# Residue replacements in a minibinder against a TIGR01784 transposase/invertase

The target is a transposase/invertase (TIGR01784 family) from Desulfonispora thiosulfatigenes DSM 11270.

Target sequence, possibly a single domain: MAGEILEKLSQDEKARAIYQQRRKWYLDKVSSEKYFLSKGREEGIKEGIKEGIKEGIKEGIKEGIKEGELKGKRDIAKKLISLGIEIDKIEEATKLSRAEIEEIANE

Starting minibinder sequence: SMEKELILEVVKELIEDFSPEERELIEKAARKGAETFEDPEKLKKFAAALIYIAMNMGEESERIIDVLAN

Predicted starting complex, target first:
Amino acid sequence: MAGEILEKLSQDEKARAIYQQRRKWYLDKVSSEKYFLSKGREEGIKEGIKEGIKEGIKEGIKEGIKEGELKGKRDIAKKLISLGIEIDKIEEATKLSRAEIEEIANE
Amino acid sequence: SMEKELILEVVKELIEDFSPEERELIEKAARKGAETFEDPEKLKKFAAALIYIAMNMGEESERIIDVLAN
Repeated sequence: MAGEILEKLSQDEKARAIYQQRRKWYLDKVSSEKYFLSKGREEGIKEGIKEGIKEGIKEGIKEGIKEGELKGKRDIAKKLISLGIEIDKIEEATKLSRAEIEEIANE
Repeated sequence: SMEKELILEVVKELIEDFSPEERELIEKAARKGAETFEDPEKLKKFAAALIYIAMNMGEESERIIDVLAN
């Protein structure tokens, strides 16, 4: 089947095959350029996330100062409660009693 | 997700000047957070809390972060 088709190729069929190889080569080249552009965009997203984390840290420090430096374990407990960390973990990390942690959660 | 992996990578970059012991603990806790939080915004806030603890809790910071890493 395939061998019979190949025997009947005309010059137009050979020209088409050359065109398809050239097209594939160009498409491969374009894909490489698209890859480099997407990599540059990915790095731009990473820089944005870094700025967001930096801003979050700065806000966290600023809020800690404003809260009259409640700092230490009660402030950590409040942050962990807001994130939904398990109360047993909060108790172990902060060494606060479960009753104190529940009081903070109900504020 | 791809955003959570980017957050973990950024955490690694932000703590590169920390001691090897601190870096190991913070990265372990951040990876645990990535498994725990479905929402990347919560993972970012958790990562910020880890770094805050490391900078502000003195001698207790490593113990607290170790608890959060497990």

Every structure and binding outcome described here is computed, and none is measured.

## Trial 1: E9→P + F46→V

When E9→P + F46→V is introduced, the predicted complex is about as tight as that of the template, meaning the best design so far (here, the starting one). Binder P9 gives up a salt bridge to target K46, and V46 keeps target L83 but no longer reaches I85. Other contacts also shift, and new ones from binder M2 and E3 around target I49 may offset the losses. The template is unchanged.

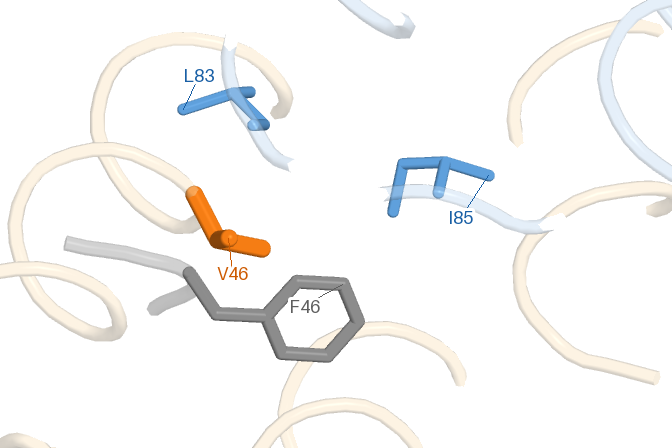
F46→V beside target L83 and I85, with the old side chain gray, the new one orange and target residues blue. Dashes in these pictures mark polar contacts in a single prediction; the text follows the consensus of the predictions, so the two can differ.

## Trial 2: Y52→F + M57→N

Y52→F + M57→N in the binder, compared with the template, produces tighter predicted binding. Binder Y52 lies against target K79, whereas F52 sits among target G64, I65, E69 and L70, a largely nonpolar patch that may suit a ring without a hydroxyl. Binder position 57 trades packing against target G72 and I76 for a hydrogen bond to the L70 backbone. Either replacement could be responsible, and both enter the template.

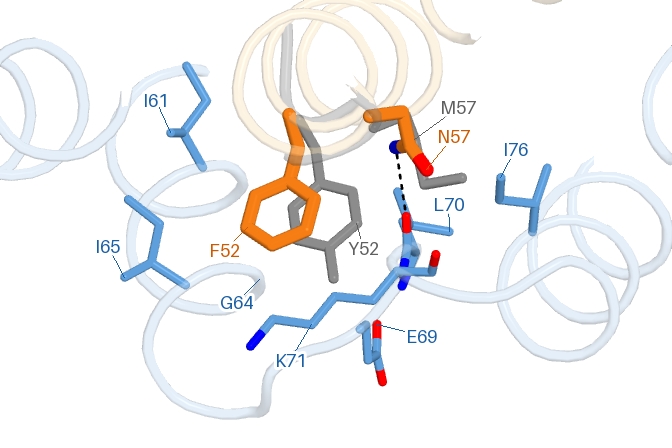
Y52→F + M57→N near target G64, I65, E69, L70 and I76, with the old binder laid onto the new pose.

## Trial 3: E13→D + N70→Y

Predicted binding strength for the E13→D + N70→Y variant is lower than for the template. In the template, binder E13 forms salt bridges with target K50 and K54, and binder N70 makes a backbone hydrogen bond to target K89. The variant cannot be placed reliably, so its contacts are unknown. Aspartate keeps the charge but may be too short to span the lysines. Neither replacement is kept.

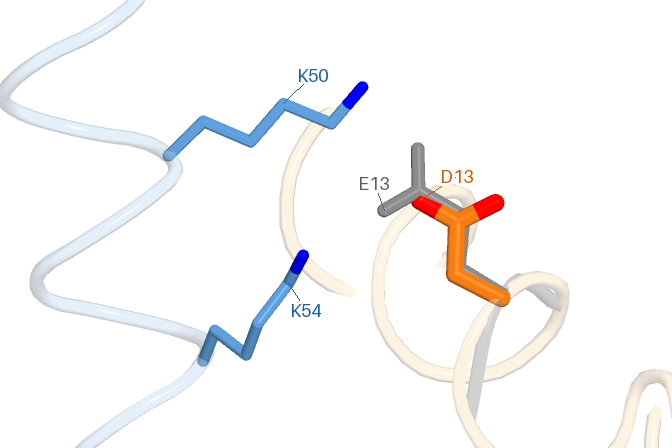
E13→D beside target K50 and K54, with the variant laid onto the template's pose.

## Trial 4: E3→K + M55→A

In terms of predicted binding, E3→K + M55→A is a step backward from the template. Binder E3 only grazes target I53, while M55 rests against target R23, Y26 and I65. The variant's position is uncertain. Alanine would remove most of the methionine's packing surface, although the charge reversal at binder position 3 may also matter. The template stays.

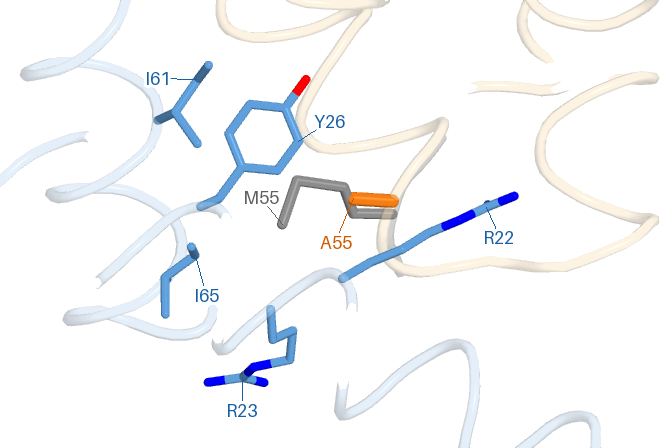
M55→A near target R23, Y26 and I65, with the variant overlaid on the template's pose.

## Trial 5: I51→M + M55→E

Against the template, the I51→M + M55→E variant loses on predicted affinity. Binder I51 touches target Y26 and I61, adjoining the patch under binder M55. No dependable complex emerges for the variant. Glutamate could pair with target R23, but putting a charge against Y26 and I65 may cost more, as may a more flexible side chain at binder position 51. Both replacements are dropped.

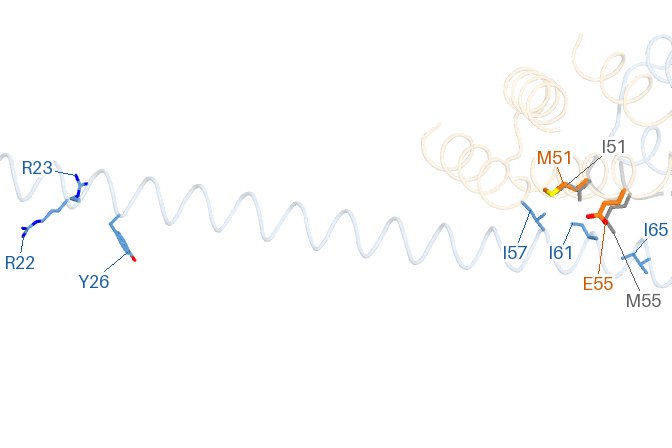
I51→M + M55→E among target R23, Y26, I61 and I65.

## Trial 6: F46→Y + A54→T

When F46→Y + A54→T is introduced, the modelled complex is essentially no different in strength. Binder Y46 keeps the contact with target L83 and adds I85. Binder A54 skims target R22, and T54 finds no lasting partner. Elsewhere, binder I64 gains target A93 while N57 loses its hydrogen bond to target L70, so the changes may cancel. The template is retained.

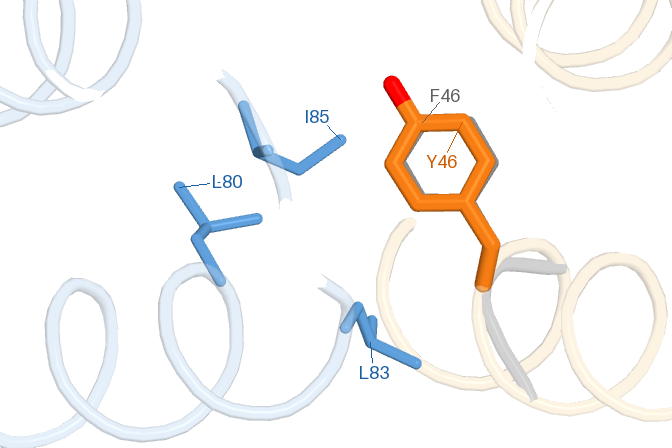
F46→Y beside target L80, L83 and I85.

## Trial 7: I51→M + R63→W

I51→M + R63→W, compared with the template, produces far looser predicted binding, with no trustworthy placement. Binder R63 hydrogen-bonds to the backbone of target E92 and A93, despite lying near the like charge of K95. Tryptophan would relieve that repulsion, but its bulky ring probably cannot reproduce the bonds. The packing of binder position 51 against target Y26 and I61 may suffer too. Neither replacement is carried forward.

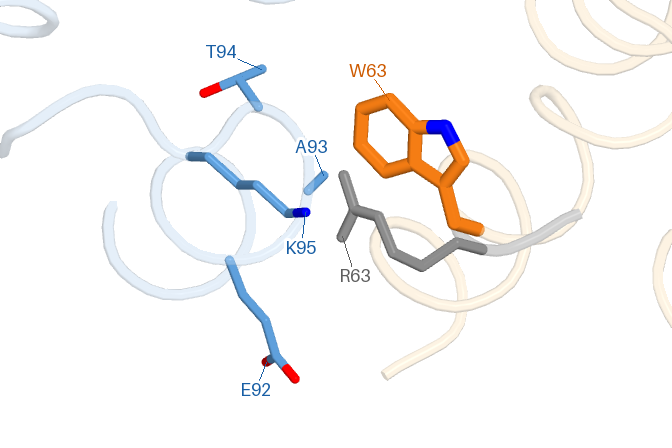
R63→W near target E92, A93 and K95, with the variant laid onto the template's pose.

## Trial 8: E13→R + N56→Y

Computed binding strength for the E13→R + N56→Y variant is far lower than for the template. The new contacts are unresolved, but the old ones suggest reasons. Arginine puts a positive charge where binder E13 pairs with target K50 and K54. Binder N56 touches and hydrogen-bonds to target Y19, in a space that tyrosine may overfill. The template stands.

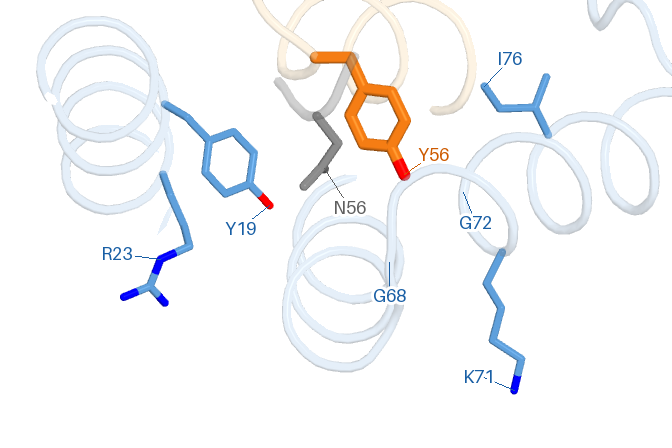
N56→Y among target Y19, R23, G68 and K71.

## Trial 9: L6→I + R63→N

In terms of modelled binding, L6→I + R63→N is a step backward, and the variant has no well-defined position on the target. In the template, binder L6 lies against target K46 and I49, a fit that isoleucine's different branching could disturb. Asparagine can donate hydrogen bonds, but may lack the reach of binder R63 toward the backbone of target E92 and A93. Both replacements are set aside.

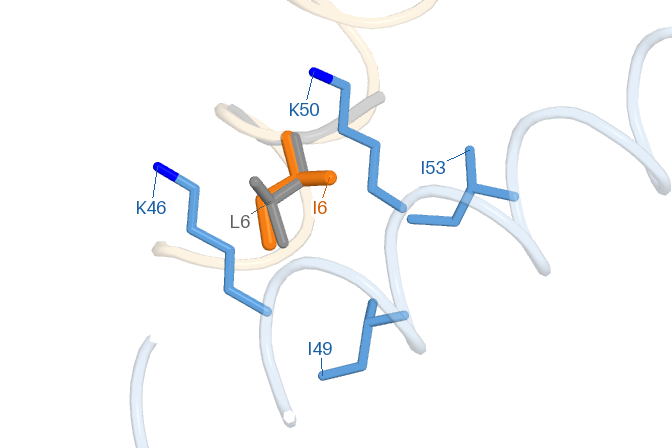
L6→I beside target K46, I49, K50 and I53.

## Trial 10: E3→N + I15→E

Against the template, the E3→N + I15→E variant loses on expected affinity and cannot be positioned with confidence. Binder E3 and I15 only brush target I53 and Y26, respectively, so the contacts do not explain the loss. One possibility is that a charge in place of isoleucine unsettles the binder's own packing. The template is unchanged.

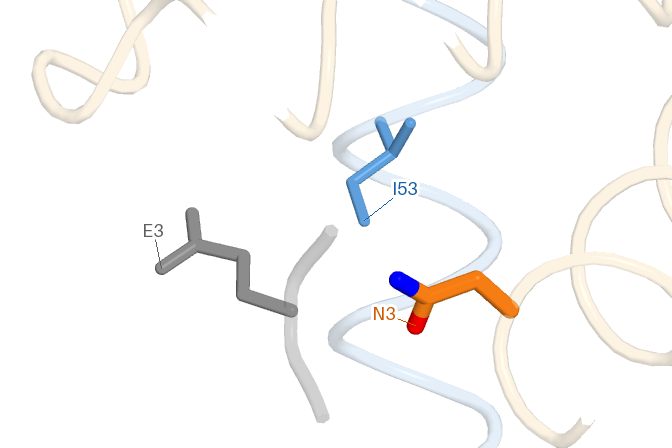
E3→N near target I53, with the variant overlaid on the template's pose.

## Trial 11: M2→Y + A48→P

When M2→Y + A48→P is introduced, the predicted complex is far weaker and its geometry is uncertain. Binder M2 has only marginal contact with target K46, while A48, in the binder's third helix, sits against target G60. Proline lacks the backbone NH that a helix needs, so distortion there is a plausible cause, though this trial does not isolate it. Neither replacement is kept.

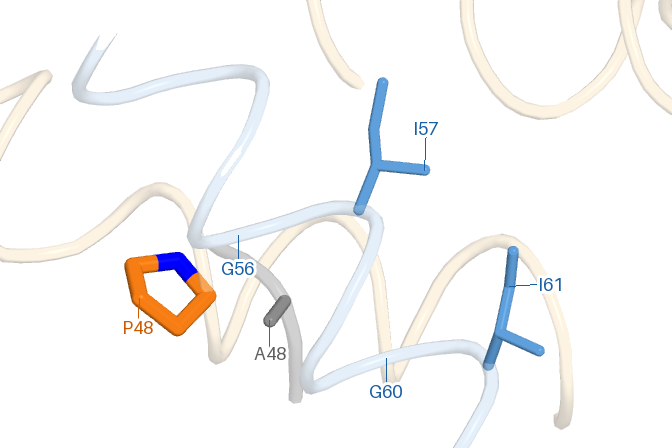
A48→P facing target G56, I57, G60 and I61.

## Trial 12: K44→M + F52→V

K44→M + F52→V, compared with the template, produces tighter computed binding. Binder M44 keeps the lysine's contacts with target I53 and I57 and adds G56, and an uncharged chain plausibly suits this nonpolar stretch better. Binder V52 retains target G64 and L70, leaves I65 and E69, and picks up I61. Binder I64 and V67 also gain packing against target A93 and K89, respectively. Both replacements join the template, with their separate contributions unknown.

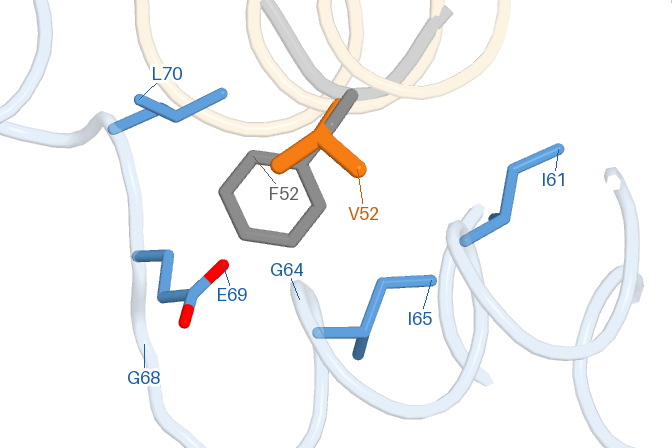
F52→V among target I61, G64, I65, E69 and L70.

## Trial 13: V52→Y + N57→M

Predicted binding strength for the V52→Y + N57→M variant is far lower than for the template. Both positions revert to their starting residues, and no reliable arrangement results. Tyrosine may be too large or polar for the site that binder V52 occupies among target I61, G64 and L70. Methionine's side chain also cannot make the hydrogen bond from binder N57 to the target L70 backbone. The template stays.

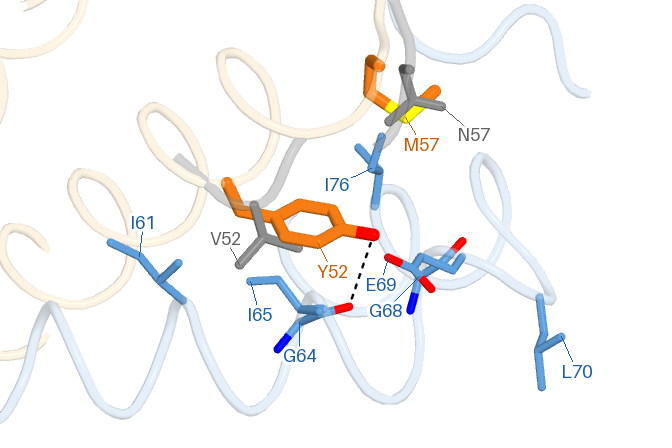
V52→Y + N57→M near target I61, G64, L70 and I76.

## Trial 14: A47→V + E60→H

In terms of predicted binding, A47→V + E60→H is a large step backward, leaving the binder's placement in doubt. Binder A47 makes only glancing contact with target I57, and E60 has no consistent target partner, so the contacts offer little explanation. Valine might crowd the binder's own core, or losing a negative charge might matter beside this lysine-rich site. Both replacements are dropped.

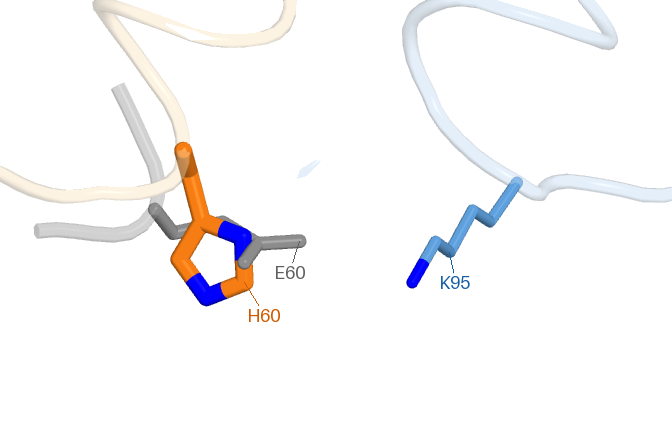
E60→H shown with target K95.

## Trial 15: A48→I + N57→M

Against the template, the A48→I + N57→M variant wins on predicted affinity by a wide margin. Binder A48 touches only target G60, whereas I48 spans I57, G60 and I61, plausibly filling the hollow that glycine leaves on the helix. Binder position 57 exchanges its hydrogen bond to target L70 for packing against K71 and I76, and binder V10 gains target I57.

N57→M also appears in Trial 13, so it does not guarantee a gain, and the residues at binder positions 48 and 52 seem to matter greatly. This variant becomes the template.

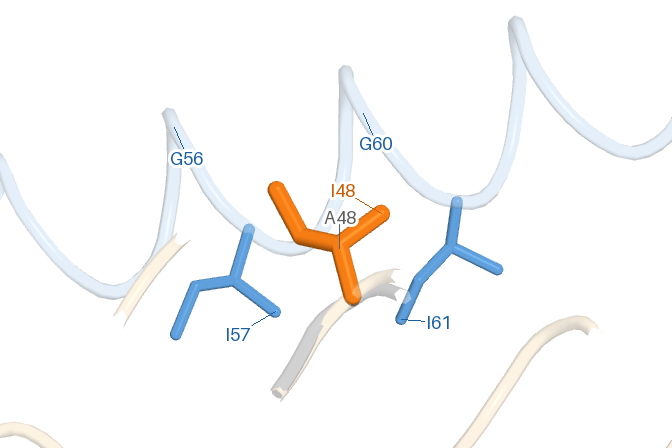
A48→I facing target G56, I57, G60 and I61.

## Trial 16: E13→L + L14→F

When E13→L + L14→F is introduced, the predicted complex is about as tight as the template's. Binder L13 loses the salt bridges to target K50 and K54 and makes a backbone hydrogen bond to Y35. Binder F14 keeps target K54, I57 and K58, adds V30, F36 and I61, and makes a backbone hydrogen bond to Y26. These gains may only balance the missing salt bridges and the packing lost by binder L6 and V52. The template is retained.

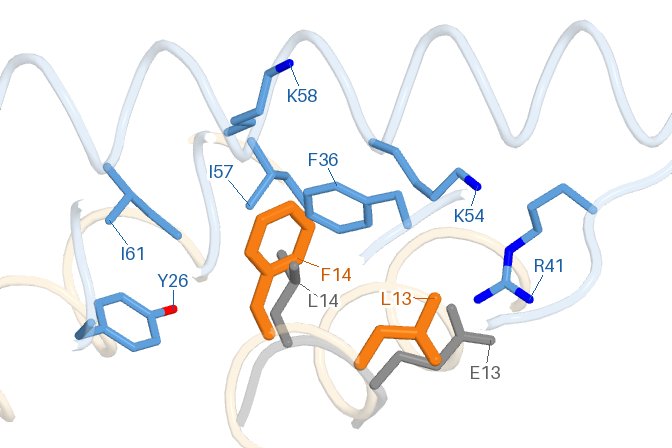
E13→L + L14→F near target Y26, F36, K54, I57, K58 and I61, with the old binder laid onto the new pose.

## Final design

The best design comes from Trial 15 and is predicted to bind far better than the starting one. Its net replacements are K44→M + A48→I + Y52→V, with position 57 back at methionine.

Final sequence: SMEKELILEVVKELIEDFSPEERELIEKAARKGAETFEDPEKLMKFAIALIVIAMNMGEESERIIDVLAN

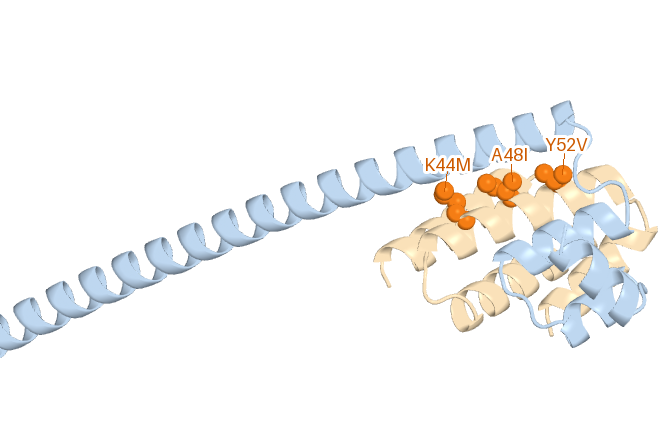
The final complex, with the target pale blue, the binder pale orange and side chains that differ from the start as orange spheres.

## What this target wants from a binder

The predictions favor nonpolar side chains along the target's isoleucine- and glycine-rich helix. The binder's third helix supplies M44 against target I53 and I57, the branched I48 over target G60, and the compact V52 by target G64 and L70. Binder I51 and M55 extend this surface to target I61 and I65. Binder position 57 meets the following loop, and improved designs use either asparagine or methionine there.

Around this core, the predictions favor keeping binder L6, V10 and L14 against the target helix, and E13 paired with target K50 and K54, although E13→L + L14→F is tolerated. They also favor a long hydrogen-bond donor, binder R63, at the backbone of target E92 and A93. Binder position 46 appears permissive, accepting valine or tyrosine beside target L83.

Predicted binding falls in variants with proline at binder position 48, tyrosine at 52 or 56, methionine at 51, alanine or glutamate at 55, aspartate or arginine at 13, or loss of R63. Positions with little target contact, such as 15, 47 and 60, are not necessarily free to change. Because replacements come in pairs, each single-position preference remains an inference.